The starting design was a 122-residue nanobody (VHH) against phosphoribosylglycinamide formyltransferase 1 from an Altiarchaeales archaeon.

Target sequence, possibly a single domain: MKVHRMALAHGVKISGCTVMFVDEGKDTGPIIIQKAVPVLEDDTEDTLAERVMSAEKVAYSEALRLFGENRLQVLGDRVRILRKD

Starting nanobody: QVQLVESGGGSVQAGGSLRLSCAASGSSSSFDNMGWYRQAPGKQRELVAAILSNGLTLYADFVKGRFTISRDNAKNTVYLQMNSLKPEDTAVYYCKASRNRNGNPDNAVDYWGQGTQVTVSS

In silico complex, binder last:
């Protein structure tokens, strides 16, 4: 909730989520999927959080599916998503 | 022939901990990716956690920091430390290991263990 309250207080127009590999000892790892969501004029912390959470569930489900299909190739700090065949 | 053997499953009460291990035999080469999946009765098998040979990890959203995956490449073994267990974690847990032929994920070969039962009672 705190991150959504700060986004609203600063008038952010776009929010979202990022799915990444975890790299021990670093702030970020290679990004797998990002999804953007709009911040609506009448959003509350709860409505924005729900929209972000819905996008996050989709993004995580897709990232896990791609990993299980062996379609994630890590090249240094980048992730290449391979075609299915 | 590669064989994956899981161990460490069992029954615990909610809030408890278990440590799963999966040892691979039949190959001197390490695997590119290793991980844990689970399947509860009547549900689809789902990824719990994965770890790459370079130590990068990926967790399913439902883990929420409760589980930690690790690997010992010298022993071709992957571990899953499960803390703060909930009844909804009850499932058969399967180990998976993958090897990329010629270093290309397009040609990966997947190996699966037979599964180990985890039961969490309330």

None of these binders was made or assayed; all structures and binding effects are predictions. Numbering is sequential along each chain and follows no antibody scheme.

The nanobody covered a hydrophobic patch, with its Asn33, Leu47, Ala50, Leu52 and Leu58 gathered around target Phe67. The CDR2 leucines at 52, 56 and 58 rested on target Phe21, and binder Thr57 made a backbone hydrogen bond with target Val22. From CDR3, Lys96 hydrogen-bonded to the backbone of target Gly68, and Asp110 to target Asn70.

## Mutant 1: positions 50, 57 and 106

The changes were leucine in place of Ala50, isoleucine in place of Thr57 and glutamate in place of Asp106. The old residues respectively touched target Phe67, paired with Val22 and grazed Leu82. With these changes, predicted binding weakened, and the starting design remained the parent. No reliable pose emerged to show which change was responsible.

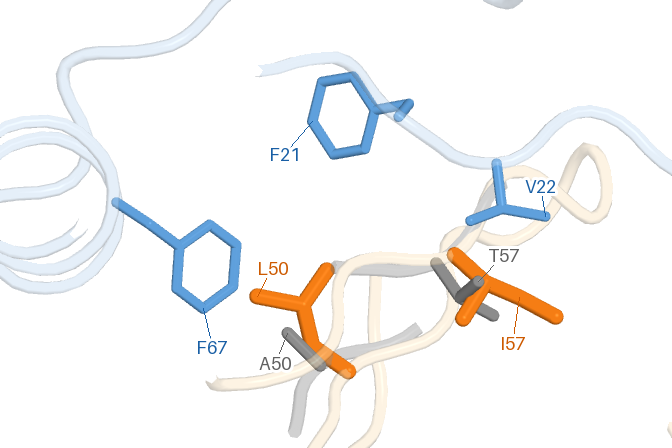
Isoleucine in place of Thr57 and leucine in place of Ala50 near target Phe21, Val22 and Phe67, with old side chains gray, new ones orange and target residues blue. Only one of the repeated predictions is pictured each time, with dashes for its possible hydrogen bonds; some don't hold up in repeat predictions, and the text doesn't count them.

## Mutant 2: positions 52, 58 and 108

This mutant had phenylalanine in place of Leu52, isoleucine in place of Leu58 and valine in place of Ala108. Both leucines had contacted target Phe21 and Phe67, and the alanine had met target Asn70. Taken alone, the mutant was predicted to bind less tightly than the parent, and it was dropped. Its placement was uncertain, leaving the cause open.

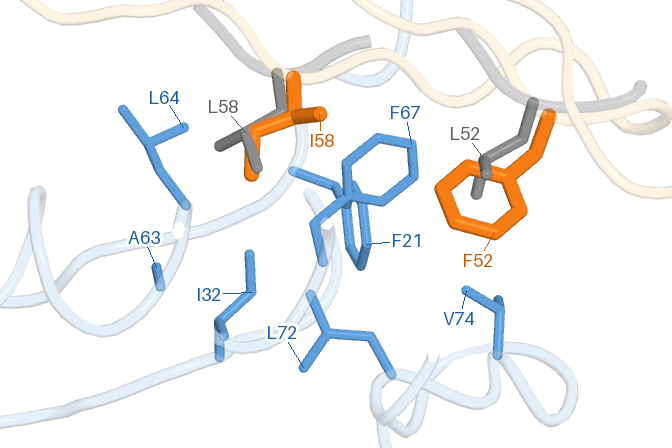
Isoleucine in place of Leu58 and phenylalanine in place of Leu52, near target Phe21, Leu64 and Phe67.

## Mutant 3: position 59

Phenylalanine in place of Tyr59 removed a hydroxyl from a residue that only brushed target Tyr60 and Leu64. With this change, the modelled complex seemed more tightly bound, and the mutant became the parent. Phenylalanine made the same faint contacts, so they did not explain the gain.

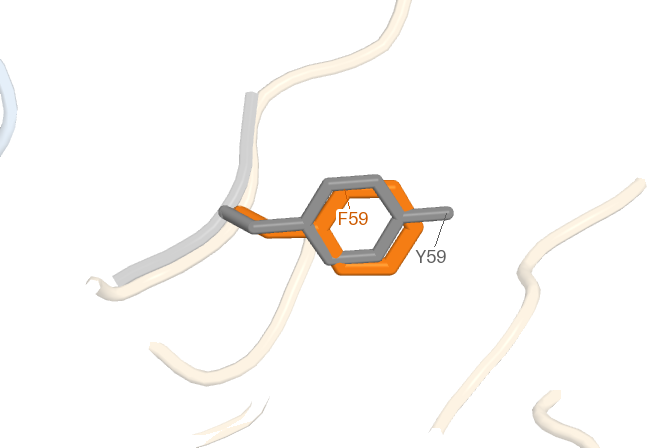
Phenylalanine in place of Tyr59, with no target residue near enough to draw.

## Mutant 4: positions 56, 106 and 108

Tyrosine went in place of Leu56, tryptophan in place of Asp106 and glutamine in place of Ala108. The leucine had nestled against target Phe21, Asp23, Pro30 and Val74, the aspartate had skimmed Leu82 and Asp85, and the alanine had touched Asn70. With these changes, predicted binding weakened sharply. No dependable pose was found. All three side chains grew, so crowding was a possible cause.

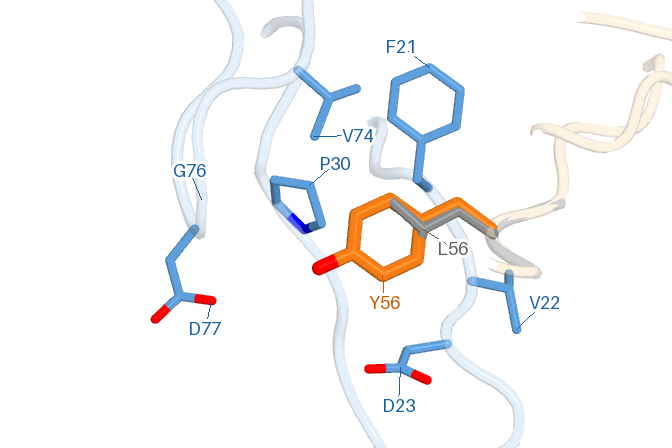
Tyrosine in place of Leu56, near target Phe21, Asp23, Pro30 and Val74.

## Mutant 5: positions 56, 58 and 98

This mutant had glycine in place of both Leu56 and Leu58, and glutamine in place of Ser98. The leucines had shared target Phe21, with the second also reaching Ile32, Leu64 and Phe67. The serine had just reached target Asn70. Taken alone, the mutant was predicted to bind far more tightly than the parent, and it became the new parent.

The nanobody shifted, and both glycines touched the target only lightly. Binder Gln98 lay against target Phe67 and Asn70 and hydrogen-bonded to the Phe67 backbone. Binder Asn33 gained a hydrogen bond to the backbone of target Leu72, while binder Tyr37 and Asn54 met target Phe67 and Val74, respectively. Some packing was lost, including that of binder Leu52 against target Phe67. Removing bulk may have let the nanobody settle differently, though no change was tested separately here.

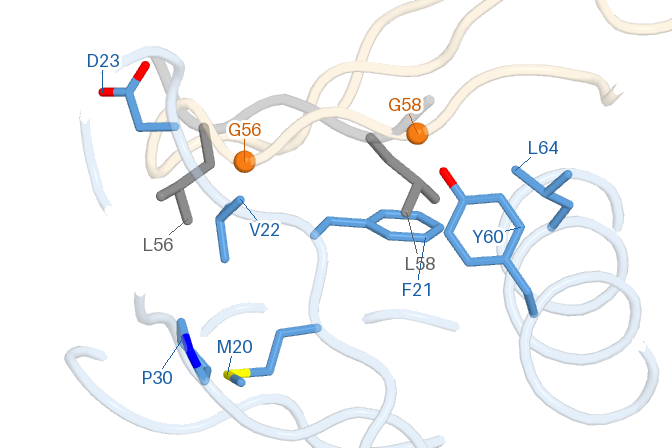
Glycine in place of Leu56 and Leu58, near target Phe21, Val22, Tyr60 and Leu64.

## Mutant 6: position 110

Glutamate in place of Asp110 lengthened a side chain that hydrogen-bonded to target Asn70. With this change, the modelled complex seemed more loosely bound. The bond survived and binder Lys96 gained one to the same asparagine, but binder Gln98 lost its hold on target Phe67, and binder Arg99 its backbone bond to target Asn70. The extra length probably displaced neighbouring CDR3 residues.

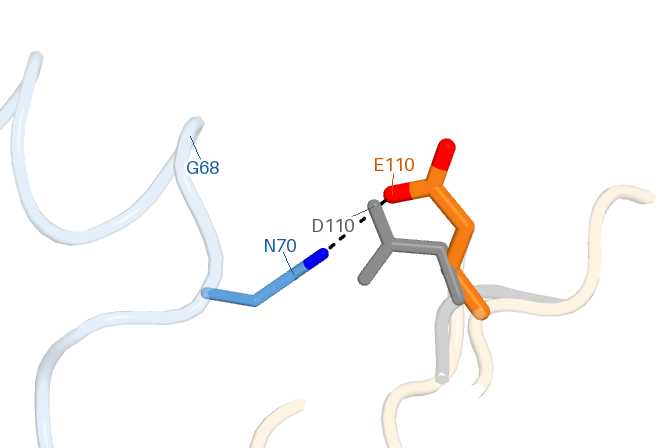
Glutamate in place of Asp110, beside target Gly68 and Asn70.

## Mutant 7: position 106

Tyrosine went in place of Asp106, which had only glancing contact with target Asp85. With this change, predicted binding weakened greatly. There was no trustworthy pose to interpret. The aspartate may have supported the shape of CDR3, or the ring may have lacked room.

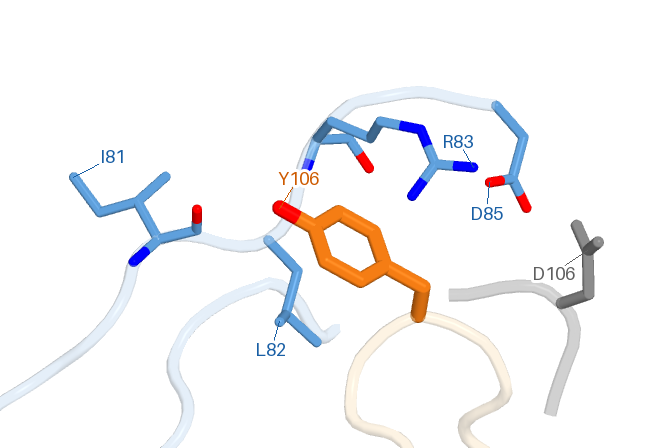
Tyrosine in place of Asp106, laid onto the parent's pose near target Leu82, Arg83 and Asp85.

## Mutant 8: position 56

Tyrosine in place of Gly56 added a ring where the binder lightly touched target Phe21, Val22 and Asp23. Taken alone, the mutant was expected to bind far less tightly than the parent. Like mutant 4, which shared this tyrosine, it could not be placed reliably, suggesting that the ring did not fit here.

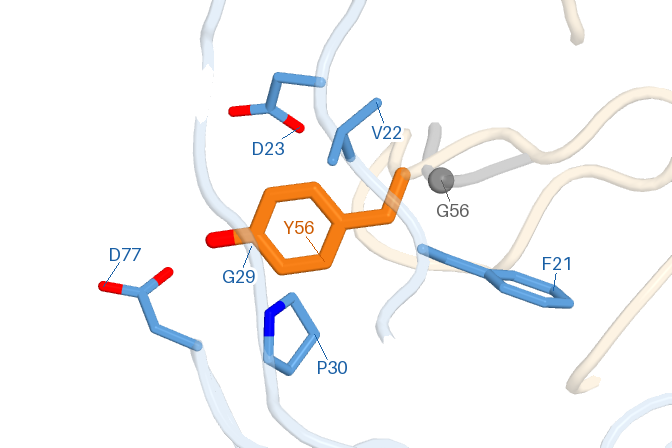
Tyrosine in place of Gly56, near target Phe21, Val22, Asp23 and Pro30.

## Mutant 9: position 109

Threonine went in place of Val109, whose backbone hydrogen-bonded to target Asn70. With this change, the computed complex seemed much more loosely bound. The threonine made no lasting contact, binder Arg99 and Asn100 lost their bonds to target Asn70, and Asn100 also let go of target Leu72. Threonine resembles valine in shape, so its polarity may have unsettled the loop.

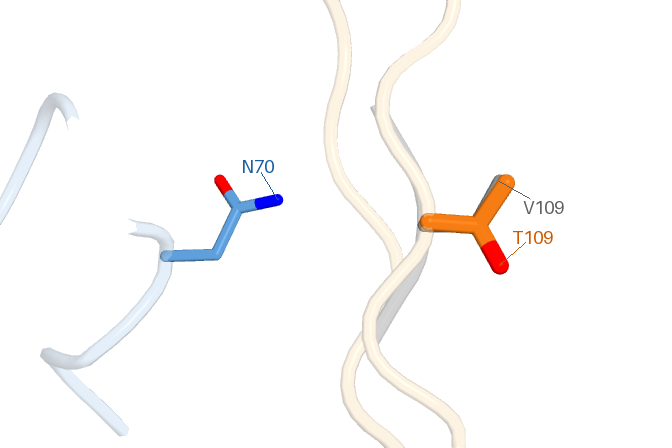
Threonine in place of Val109, beside target Asn70.

## Mutant 10: position 59

Tyrosine in place of Phe59 restored the starting residue at a position whose backbone now hydrogen-bonded to target Tyr60. With this change, predicted binding weakened. That bond persisted, but binder Asn100 and Arg101 lost their backbone bonds to target Gln73. Phenylalanine was thus preferred in both backgrounds, for reasons the local contacts did not reveal.

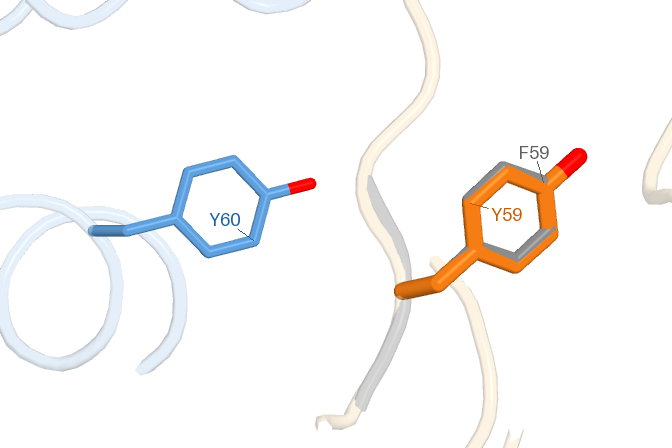
Tyrosine in place of Phe59, beside target Tyr60.

## Mutant 11: position 58

Alanine in place of Gly58 added a methyl group where the binder skimmed target Phe21, Tyr60 and Leu64. Taken alone, the mutant was predicted to bind much less tightly than the parent. Alanine pressed against target Tyr60 and Leu64, but binder Thr57, Phe59 and Asn100 lost hydrogen bonds to target Val22, Tyr60 and Gln73, respectively. In the shifted pose, even a methyl apparently held the chains apart.

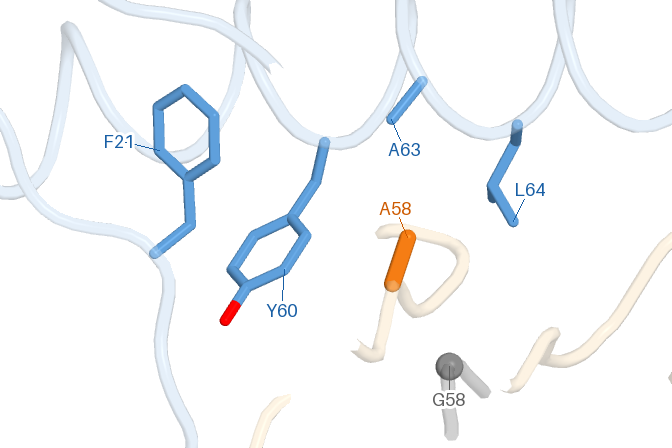
Alanine in place of Gly58, near target Phe21, Tyr60, Ala63 and Leu64.

## Mutant 12: positions 58, 98 and 102

The changes were methionine in place of Gly58, histidine in place of Gln98 and serine in place of Asn102. The glycine had brushed the hydrophobic patch, the glutamine had held target Phe67 and Asn70, and the asparagine had grazed target Gln73. With these changes, the modelled complex seemed far more loosely bound.

Methionine lay against target Phe21, Tyr60, Ala63 and Leu64, histidine bonded to target Asn70 but left Phe67, and serine stayed peripheral. Binder Thr57 lost its bonds to target Val22. This echoed mutant 11 and pointed to bulk at position 58, though the other changes may have contributed.

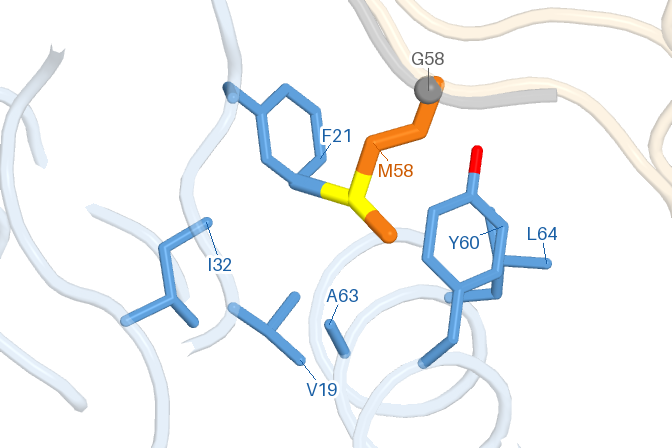
Methionine in place of Gly58, near target Phe21, Tyr60, Ala63 and Leu64.

## Mutant 13: positions 35, 54 and 108

Proline went in place of Gly35, aspartate in place of Asn54 and threonine in place of Ala108. The asparagine had rested on target Val74, while the glycine and alanine just reached target Phe67 and Asn70, respectively. With these changes, predicted binding fell steeply. No clear pose resulted. Proline may have strained the backbone, or the new charge may have been poorly suited to its nonpolar neighbour.

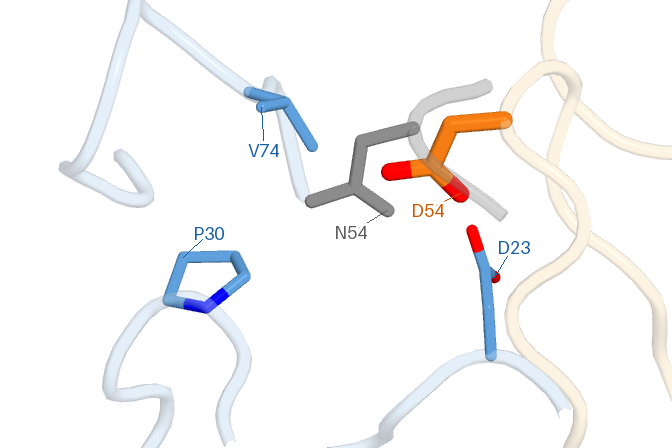
Aspartate in place of Asn54, near target Asp23, Pro30 and Val74.

## Mutant 14: positions 33, 52 and 110

This mutant had tyrosine in place of Asn33, phenylalanine in place of Leu52 and glycine in place of Asp110. On the target, the asparagine had engaged Phe67 and Leu72, the leucine Phe21 and Val74, and the aspartate Asn70. Taken alone, the mutant was expected to bind far less tightly than the parent. Its pose was unresolved, and both crowding and lost hydrogen bonds were plausible causes.

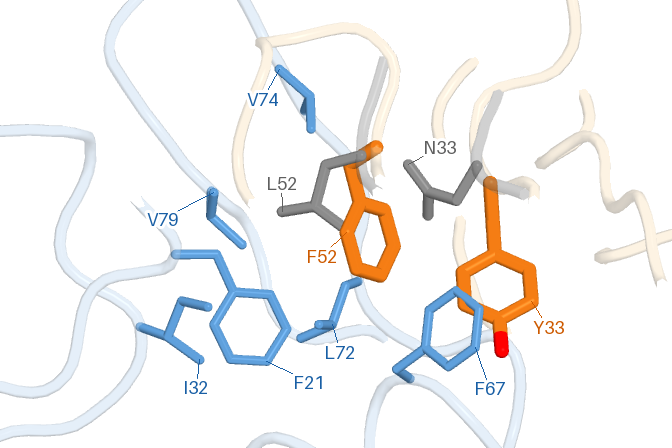
Phenylalanine in place of Leu52 and tyrosine in place of Asn33, laid onto the parent's pose near target Phe21, Phe67, Leu72 and Val74.

## Mutant 15: position 109

Glutamine went in place of Val109, a backbone partner of target Asn70. With this change, the computed complex seemed more loosely bound. Glutamine only grazed that asparagine, and binder Asn100 lost hydrogen bonds to target Asn70, Leu72 and Gln73. As with threonine, a polar replacement appeared to support CDR3 less well than valine.

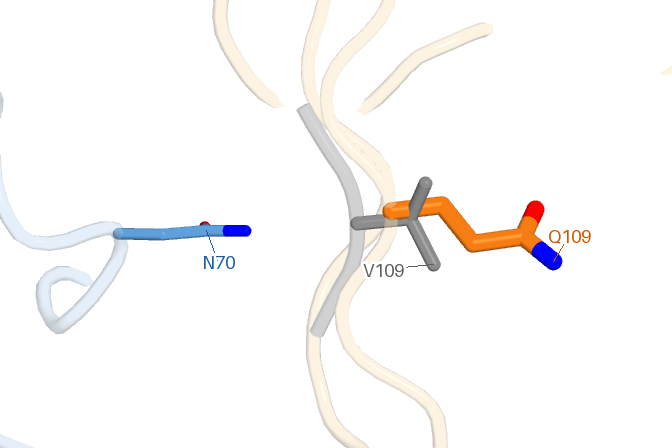
Glutamine in place of Val109, beside target Asn70.

## Mutant 16: position 110

Glutamine in place of Asp110 gave a longer, neutral side chain to a position bonded to target Asn70. With this change, predicted binding weakened. Glutamine kept the bond, but binder Gln98 again lost target Phe67, and binder Lys96 switched from target Gly68 to Asn70. The resemblance to glutamate suggested that length mattered more than charge.

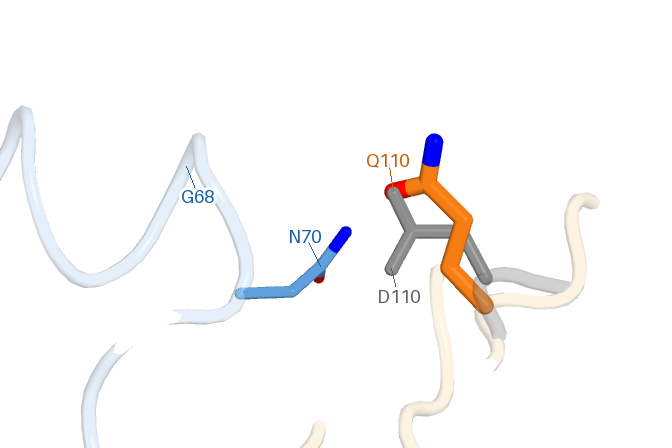
Glutamine in place of Asp110, beside target Gly68 and Asn70.

## Mutant 17: position 100

Glutamine went in place of Asn100, which hydrogen-bonded to target Asn70, Leu72 and Gln73 and leaned on Gln73 and Leu82. Taken alone, the mutant was predicted to bind about as tightly as the parent, which was retained. The backbone bonds from binder positions 100 and 101 to target Gln73 were lost, but the longer amide kept the other contacts, which apparently sufficed.

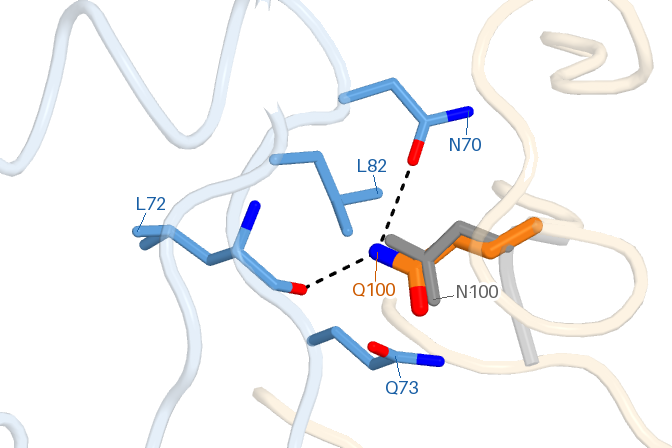
Glutamine in place of Asn100, near target Asn70, Leu72, Gln73 and Leu82.

## The final design and what the target wants

The best design overall was mutant 5: QVQLVESGGGSVQAGGSLRLSCAASGSSSSFDNMGWYRQAPGKQRELVAAILSNGGTGFADFVKGRFTISRDNAKNTVYLQMNSLKPEDTAVYYCKAQRNRNGNPDNAVDYWGQGTQVTVSS

It carried glycine in place of Leu56 and Leu58, phenylalanine in place of Tyr59 and glutamine in place of Ser98. Its predicted binding was far better than that of the starting design, with moderate confidence in the modelled interface.

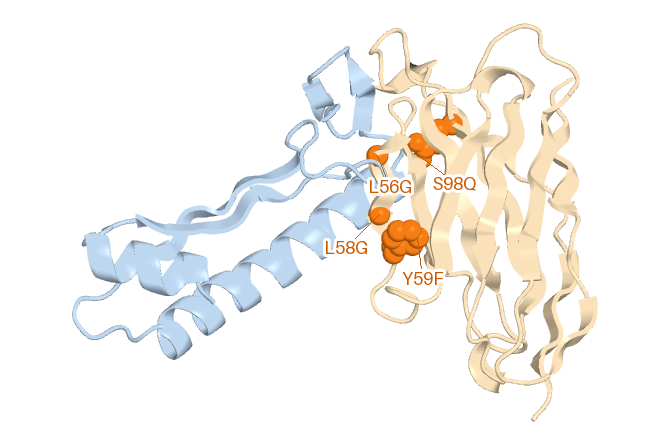
The final complex, with the target pale blue, the binder pale orange and side chains that differ from the start as orange spheres.

The predictions favor a binder that covers target Phe21, Leu64, Phe67 and Val74 while lying close enough for backbone hydrogen bonds. Binder Asn33, Tyr37, Leu47, Ala50, Leu52 and Asn54 supply the cover. Glycine is favored at binder positions 56 and 58, probably leaving room for Thr57 and Phe59 to bond to target Val22 and Tyr60. At 59, phenylalanine is preferred to tyrosine.

In CDR3, the predictions favor a polar network around target Asn70 and the nearby backbone: glutamine at 98, either amide at 100, nonpolar valine at 109 and the short aspartate at 110. They argue against tyrosine at 56 or 106, even a methyl at 58 in this pose, polar replacements at 109 and longer side chains at 110. Added packing is best avoided where it costs backbone hydrogen bonds.